# Mutations in an antibody Fv modeled against ribosome-binding factor A

Target, ribosome-binding factor A from Clostridia: MSKYRRGRINDAVAEELGVALREVREPKVQDNFISITRAEVAPDLKYATVWFSCMGDTKEALAGLTKCTGMLRHHLAVTLNLRITPELHFVKDGSIEHGAHIAELLEKISKSETPAKQDGEGDNGHA

Starting Fv: VH: EVQLVQSGAEVKKPGASVKVSCKASGYTFTRDSIHWVRQAPGQGLEWMGRISPSSGVTNYAQKFQGRVTMTRDTSISTAYMELSRLRSDDTAVYYCARYYADYWGQGTLVTVSS VL: QSVLTQPPSVSEAPRQRVTISCSGSSSNIGAGNVHWYQQLPGKAPKLLIYYNDERPAGVSDRFSGSKSGTSASLAISGLQSEDEADYYCAATDHSLYEFVFGGGTKLTVL

Backbone model:
């Protein structure tokens, strides 16, 4: 089993879960601005770790995704023609949330006459 | 059976703040998001933000970031929206709505006039 | 400007069929689900269609919704005078991190 082939199944799972999210009818998934960022599938296909970004309530997002695992696993089985469909474990991808915050701060600095000061809480850049 | 009952109409001067309440009944308050939507006279619907009642986590529309605060009191199943530094173009009917607006409050008219 | 684009008005004769369009992008309609609201004059909005094509209890089967790509459509068949209202589409936008409404469509039954 080559690492190239495992990388392709990881990307395929992440992509298809992203597609499946469009069909999810769970409020906790739809209210929380969820995107699938990456996946890592075990070599035996029994388990997959799935990272997601969330700009809403992470606890709600995780509960909603967990509630929908049956539908999401079914989608994977059908679209990827898997003999074994992995159990899904959802994990918040903190790197995207952190990067988005930093980008927001840099945008505020570039628009102001003076650099954004200490304690940027409540300093909402006027659009 | 599900009801969202809002506080009464208010008249405010520019620069003031307003806090609108939304009392929920007929369902488990902490299960579903509460959204706030406003409508200026003769205009369309404008989403302001949402709150998760269980955790208090909020998302605000960029237009209102820094002026709006959404809170809740789970002991009385009530959500609140406070809009500060009011100006005349904030005159609108303010609605609370449950989860993708399957139930709407009756609306609260806020008039901002000098 | 509304993130979702609707015609400002549509009109059609009684008992005919009308379609109201809602045009969005890959970050909203293309990434999620569309909901439709009816607002009668002087009333709060009322949910008409959710999750693209579902009707809540009490909504007539004369109302139907569909979605294709980045566009959605509300169809009303057997038009009645009480269908005169404003109609709004709505969706979650995953690039703005907001719930967004269309600008609304005023339906007149002639």
């Amino acid at each position: 089993m080559s690492k190239y082939r495992r990388g392709r199944i990881n990307d395929a799972v992440a992509e298809e879960l992203g597609v499946a999210l469009r069909e999810v009818r769970e409020p906790k998934v739809q209210d929380n601005f969820i995107s699938i960022t990456r996946a890592e599938v075990a070599p035996d296909l029994k388990y997959a770790t799935v990272w997601f970004s969330c700009m809403g309530d992470t606890k709600e997002a995780l509960a909603g995704l967990t509630k929908c695992t049956g539908m999401l696993r079914h989608h994977l089985a059908v679209t990827l023609n898997l003999r074994i469909t992995p159990e899904l474990h959802f994990v918040k991808d903190g790197s995207i949330e952190h990067g988005a915050h930093i980008a927001e701060l840099l945008e505020k600095i570039s628009k102001s006459e003076t650099p954004a000061k200490q304690d940027g809480e409540g300093d909402n850049g006027h659009a | 059976e599900v009801q969202l009952v809002q506080s009464g109409a208010e008249v405010k001067k520019p620069g003031a703040s307003v806090k609108v309440s939304c009392k929920a009944s007929g369902y488990t308050f902490t299960r579903d998001s509460i959204h706030w939507v406003r409508q200026a006279p003769g205009q369309g619907l404008e989403w302001m933000g949402r709150i998760s009642p269980s955790s208090g986590v909020t998302n605000y529309a960029q237009k209102f970031q820094g002026r709006v605060t959404m809170t809740r009191d789970t002991s009385i199943s009530t959500a609140y929206m406070e809009l500060s530094r009011l100006r005349s173009d904030d005159t609108a009917v303010y609605y609370c709505a449950r989860y993708y607006a399957d139930y709407w409050g009756q609306g609260t008219l806020v008039t901002v006039s000098s | 400007q509304s993130v979702l684009t609707q015609p400002p008005s549509v009109s059609e004769a009684p008992r005919q069929r009308v379609t109201i369009s809602c045009s969005g992008s890959s970050s909203n309609i293309g990434a999620g689900n569309v909901h439709w609201y009816q607002q009668l004059p002087g009333k709060a909005p009322k949910l008409l269609i959710y999750y693209n094509d579902e009707r809540p209890a009490g909504v007539s089967d004369r109302f139907s919704g569909s979605k294709s790509g980045t566009s959605a459509s509300l169809a009303i068949s057997g038009l009645q005078s009480e269908d005169e209202a404003d109609y709004y589409c709505a969706a979650t936008d995953h690039s703005l991190y907001e719930f967004v409404f269309g600008g609304g469509t005023k339906l007149t039954v002639l």

The site spans target residues R22 to S35, together with M55, G56, D57 and E60. It mixes charged side chains, such as R25, D31, D57 and E60, with the nonpolar P27, F33 and M55. Residues labeled heavy-chain or light-chain belong to the binder and are numbered sequentially along each chain, not by an antibody convention.

All structures and effects on binding are computed from models of the complex, and none is measured. Each variant is built on, and compared with, the current lead, which is initially the starting Fv.

## Light-chain E98→L

Light-chain E98, in CDR-L3, only grazes target F33. The modeled complex suggests that replacing it with leucine greatly loosens binding, and the mutation is dropped.

The variant has no reliable pose from which to read contacts. So faint an original contact does not explain the loss, though the glutamate may help shape the loop.

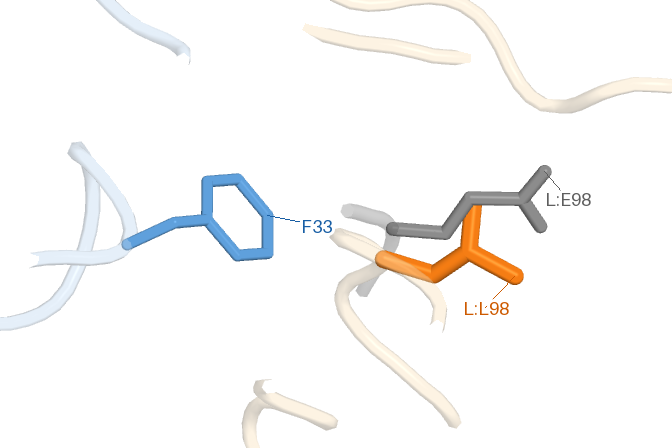
Light-chain E98→L beside target F33, with the old side chain in gray, the new one in orange and target residues in blue. Each close-up shows one of several predicted models, with close polar atoms joined by dashes; the text follows the consensus of the predictions, so the two can differ.

## Light-chain G30→E and E54→W

Light-chain G30, in CDR-L1, hydrogen-bonds through its backbone to target R22, while light-chain E54, in CDR-L2, forms a salt bridge with target R25. Given both mutations, predicted binding drops, and neither is kept.

The model cannot place this variant with confidence. Tryptophan cannot supply the salt bridge, and glutamate may restrict a backbone that glycine leaves flexible. Either change could be responsible.

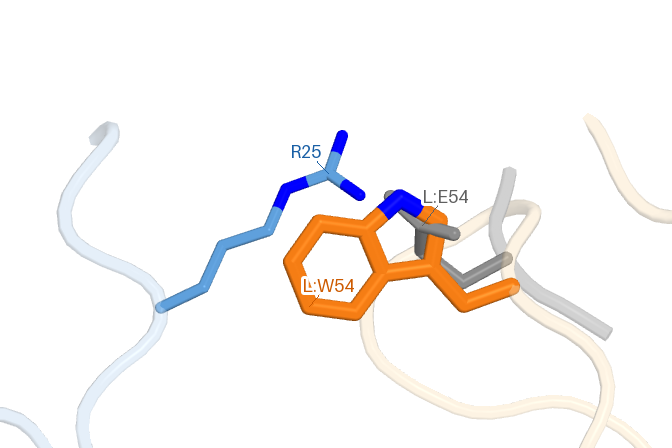
Light-chain E54→W beside target R25.

## Heavy-chain R50→P and light-chain Y51→R

Heavy-chain R50, in CDR-H2, hydrogen-bonds to target N32 and pairs with target E60. Light-chain Y51, in CDR-L2, lies against target R25 and makes backbone-mediated hydrogen bonds with it. Computed affinity after the two mutations stands far below that of the current lead, which is retained.

No dependable pose emerges. Proline removes a positive charge facing an acidic patch and may distort the backbone, while the new arginine would confront the like charge of target R25. Their separate effects are unknown.

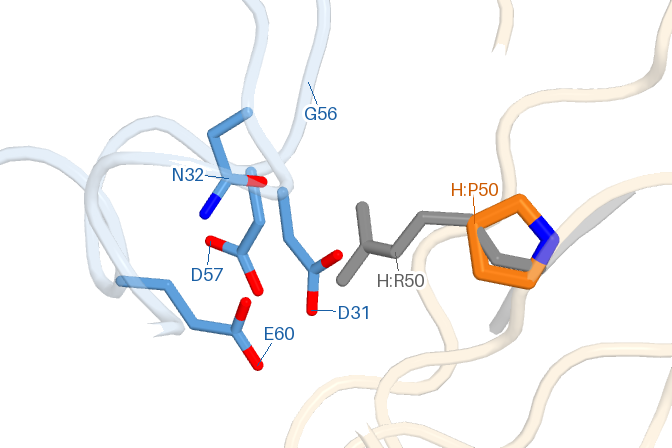
Heavy-chain R50→P, with the variant laid onto the earlier design's pose, near target D31, N32, G56, D57 and E60.

## Light-chain T92→N

Light-chain T92, in CDR-L3, hydrogen-bonds to the backbone of target Q30 and rests against target F33. Against the current lead, the T92→N variant wins on predicted affinity and is carried forward.

Asparagine keeps both contacts and adds a hydrogen bond to target D31, plausibly because its amide reaches farther than the threonine hydroxyl. Elsewhere, heavy-chain S33 loses its bond to target D31, heavy-chain N59 its packing with target F33, and light-chain G30 its bond to target R22. The benefit may therefore reflect a broader adjustment of the interface.

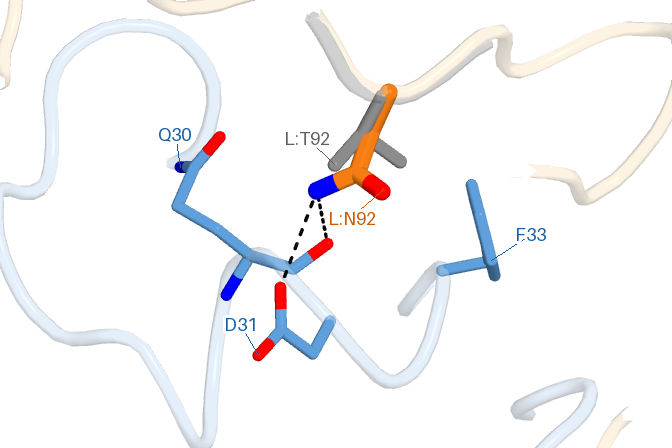
Light-chain T92→N, with the old binder laid onto the new pose, beside target Q30, D31 and F33.

## Heavy-chain T28→M

Heavy-chain T28, in CDR-H1, has no persistent contact with the target. With methionine in its place, the modeled binder appears to roughly match the current lead, so threonine stays.

Methionine also fails to engage the target, which probably accounts for the indifference. A salt bridge appears elsewhere, between light-chain K67 and target E23, without evident benefit.

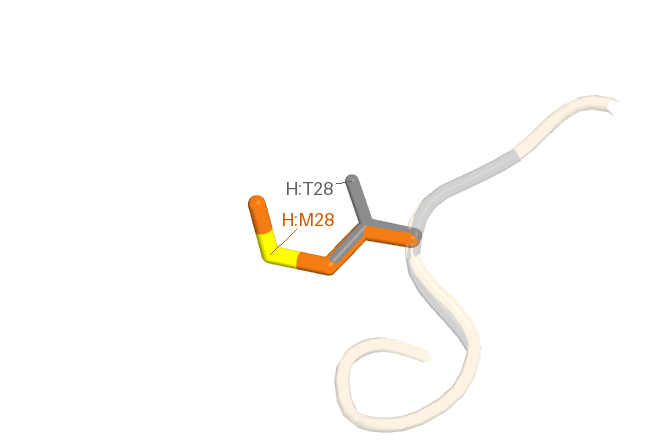
Heavy-chain T28→M, with the old binder laid onto the new pose and no target residue near enough to draw.

## Light-chain N33→F

Light-chain N33, in CDR-L1, hydrogen-bonds to the target backbone in the starting Fv, but in the current lead it only brushes target R22, V24 and Q30. The modeled complex suggests that N33→F tightens binding, and this variant becomes the current lead.

The phenylalanine packs against target R22, E23, V24, R25 and Q30. Although mostly polar, this stretch offers backbone and aliphatic carbons that a broad ring can cover. Filling that loosely occupied space is the likely source of the gain.

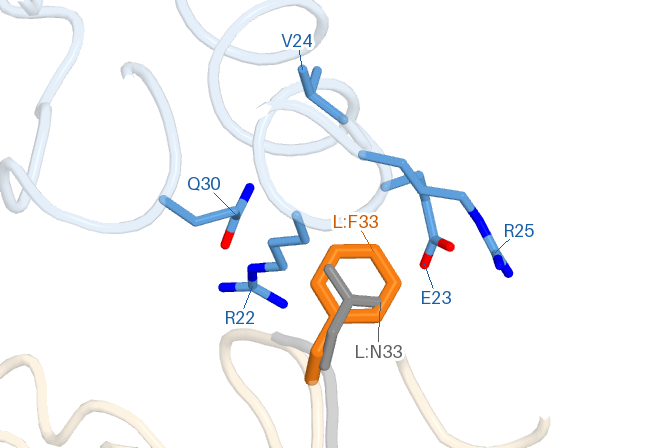
Light-chain N33→F among target R22, E23, V24, R25 and Q30.

## Light-chain Y97→K

Light-chain Y97, in CDR-L3, sits against target F33 and M55. Given lysine here, binding is expected to drop, and tyrosine is retained.

Lysine still touches both residues, and heavy-chain V57 gains contact with target G56. The penalty may come from placing a charged amine beside a nonpolar patch, where it has no evident partner.

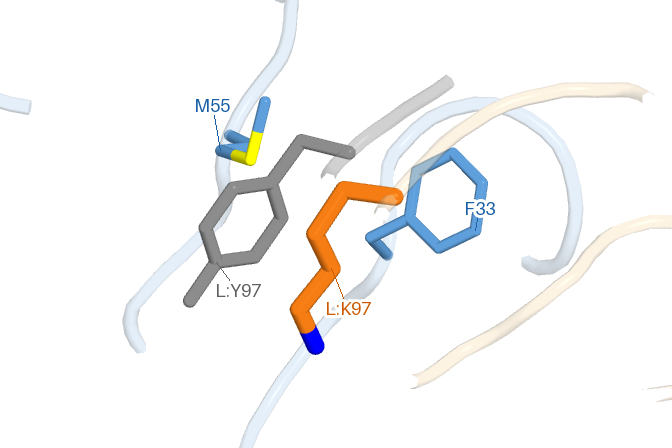
Light-chain Y97→K beside target F33 and M55.

## Heavy-chain R31→D and light-chain H94→M

Heavy-chain R31, in CDR-H1, lies at the edge of contact with target K28, and light-chain H94, in CDR-L3, packs against target F33. Predicted affinity after both mutations stands above that of the current lead, and the pair is adopted.

The aspartate remains only marginally in touch with target K28, while the methionine keeps the contact with target F33. Reversing the charge may ease repulsion from the lysine, and a flexible nonpolar side chain may fit the ring better than histidine does. Neither mutation is tested alone, so neither can take the credit.

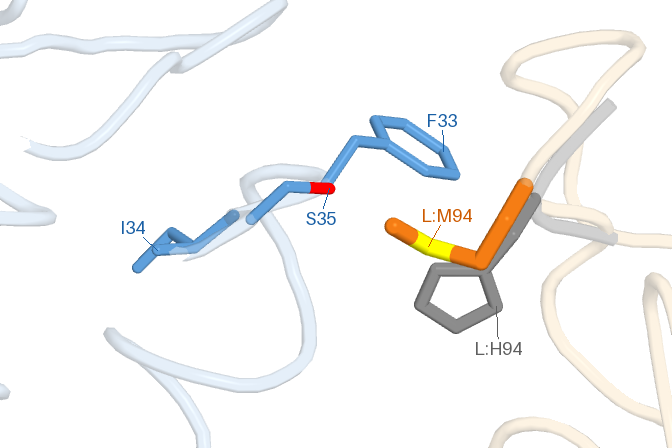
Light-chain H94→M beside target F33, I34 and S35.

## Heavy-chain Y100→I

Heavy-chain Y100, in CDR-H3, leans on target Q30. Against the current lead, the Y100→I variant about ties on computed affinity and is not taken up.

Isoleucine makes no lasting target contact. Since the contact disappears at little apparent cost, the tyrosine probably contributes only modestly.

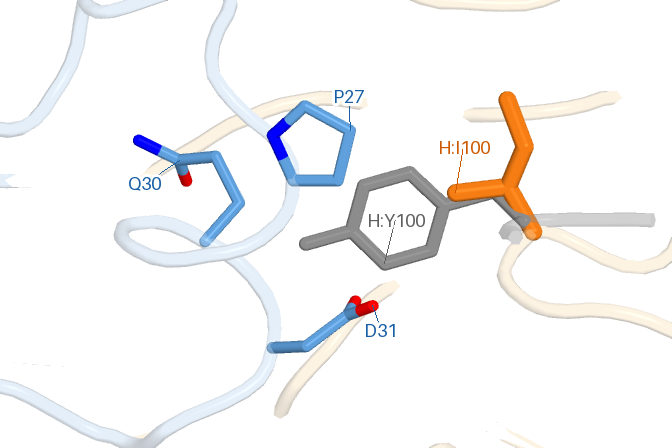
Heavy-chain Y100→I near target P27, Q30 and D31.

## Light-chain Y97→V

Light-chain Y97 still covers target F33 and M55 in the current lead. With valine in its place, the binder is predicted to perform about as well, and the lead is unchanged.

Valine reaches both residues, although heavy-chain R50 no longer packs against target D31. Taken with the lysine variant, this suggests that nonpolar character matters more here than an aromatic ring.

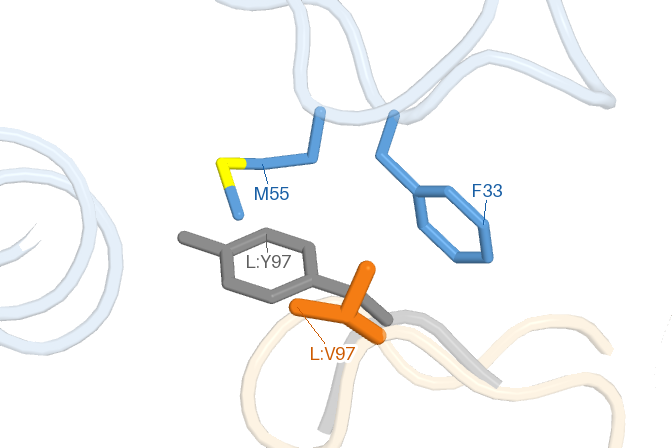
Light-chain Y97→V, with the old binder laid onto the new pose, beside target F33 and M55.

## Heavy-chain N59→E

Heavy-chain N59, in CDR-H2, hydrogen-bonds to the backbone of target M55. The modeled complex suggests that N59→E loosens binding, so asparagine stays.

Glutamate packs against target F33 and G56 and bonds to the G56 backbone instead, while light-chain E54 loses its packing with target R25. Extra local contacts thus bring no advantage, perhaps because the new negative charge enters a region already holding target D31, D57 and E60.

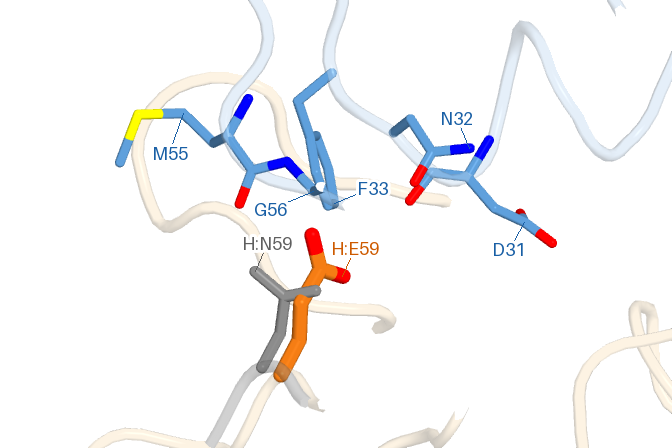
Heavy-chain N59→E among target D31, N32, F33, M55 and G56.

## Heavy-chain Y100→S and light-chain Y97→F

Heavy-chain Y100 contacts target Q30, and light-chain Y97 contacts target F33 and M55. Given both mutations, predicted binding stays about level, and neither is carried forward.

Serine loses touch with the target, whereas phenylalanine preserves both nonpolar contacts. The bond from light-chain N92 to target D31, absent from the current lead, returns, and heavy-chain R50 loses its packing with that aspartate. The result fits tolerance at both mutated positions, though offsetting effects cannot be excluded.

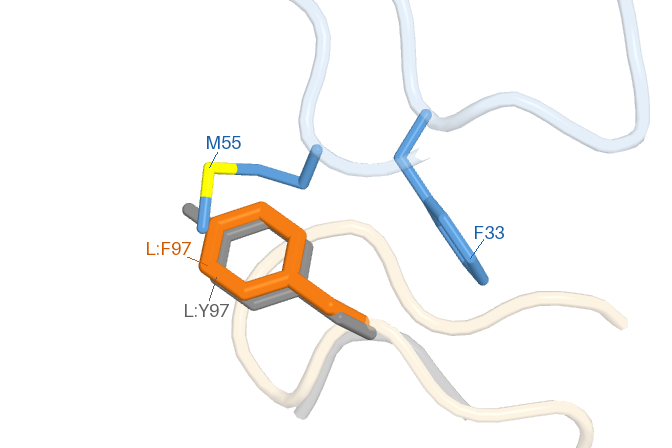
Light-chain Y97→F beside target F33 and M55.

## Light-chain D93→Q

Light-chain D93, in CDR-L3, makes only glancing contact with target F33. Computed affinity after D93→Q stands below that of the current lead, and the mutation is discarded.

Glutamine is just as peripheral, so the contacts leave the decline unexplained. As with light-chain E98, an indirect role in loop shape is possible.

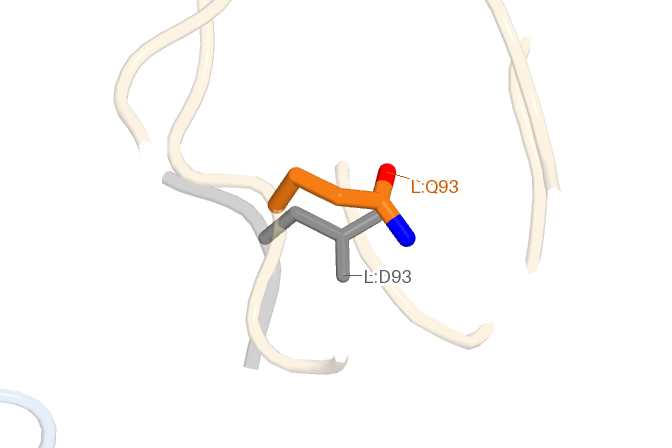
Light-chain D93→Q, with no target residue near enough to draw.

## Light-chain Y97→W

Light-chain Y97 remains the partner of target F33 and M55. With tryptophan in its place, the modeled binder appears about equal to the current lead, which is kept.

The larger ring contacts the same two residues, while light-chain E54 loses its packing with target R25. The patch seems to accommodate added bulk without rewarding it.

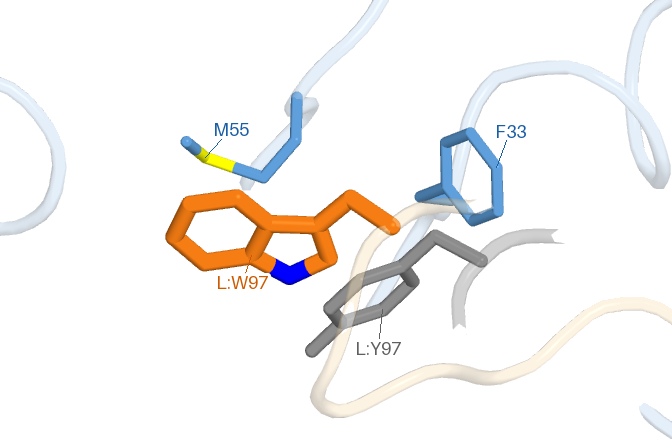
Light-chain Y97→W beside target F33 and M55.

## The final design

The best design carries heavy-chain R31→D and light-chain N33→F, T92→N and H94→M. It is predicted to bind far better than the starting Fv, with moderate confidence in the modeled interface.

Final Fv: VH: EVQLVQSGAEVKKPGASVKVSCKASGYTFTDDSIHWVRQAPGQGLEWMGRISPSSGVTNYAQKFQGRVTMTRDTSISTAYMELSRLRSDDTAVYYCARYYADYWGQGTLVTVSS VL: QSVLTQPPSVSEAPRQRVTISCSGSSSNIGAGFVHWYQQLPGKAPKLLIYYNDERPAGVSDRFSGSKSGTSASLAISGLQSEDEADYYCAANDMSLYEFVFGGGTKLTVL

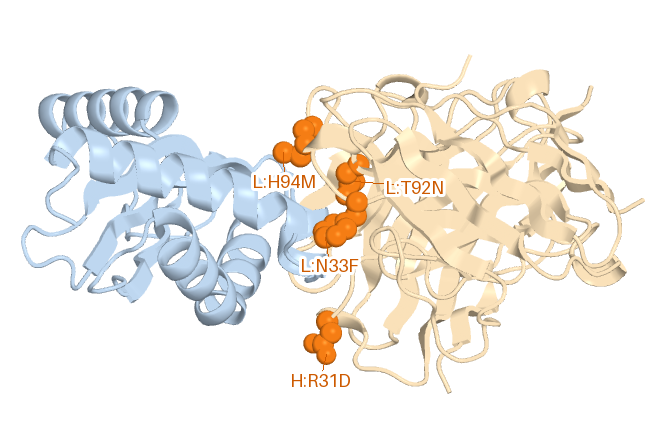
The whole final complex, with the target in pale blue, the binder in pale orange and side chains that differ from the start as orange spheres.

## What the predictions favor against this target

On the light chain, the predictions favor phenylalanine at 33, covering target R22 to R25 and Q30, and asparagine at 92, bonding to the target Q30 backbone. Target F33 and M55 suit an uncharged, largely nonpolar residue at light-chain 97, where size matters little. Light-chain M94 and heavy-chain D31 are supported only as a pair.

Complementary polar contacts complete the interface. Heavy-chain R50 pairs with target D31 and E60, heavy-chain S52 and S55 bond to target D57, and heavy-chain N59 bonds to the target M55 backbone. Light-chain Y51, D53 and E54 surround target R25, and heavy-chain Y99 rests on target P27. Most of these are not tested individually. Heavy-chain 28 and 100 appear tolerant of the substitutions tried.

The models disfavor lysine at light-chain 97, glutamate at heavy-chain 59, and the paired mutations that remove heavy-chain R50 or light-chain E54. They also favor keeping light-chain D93 and E98, whose replacement is predicted to weaken binding even though both scarcely reach the target.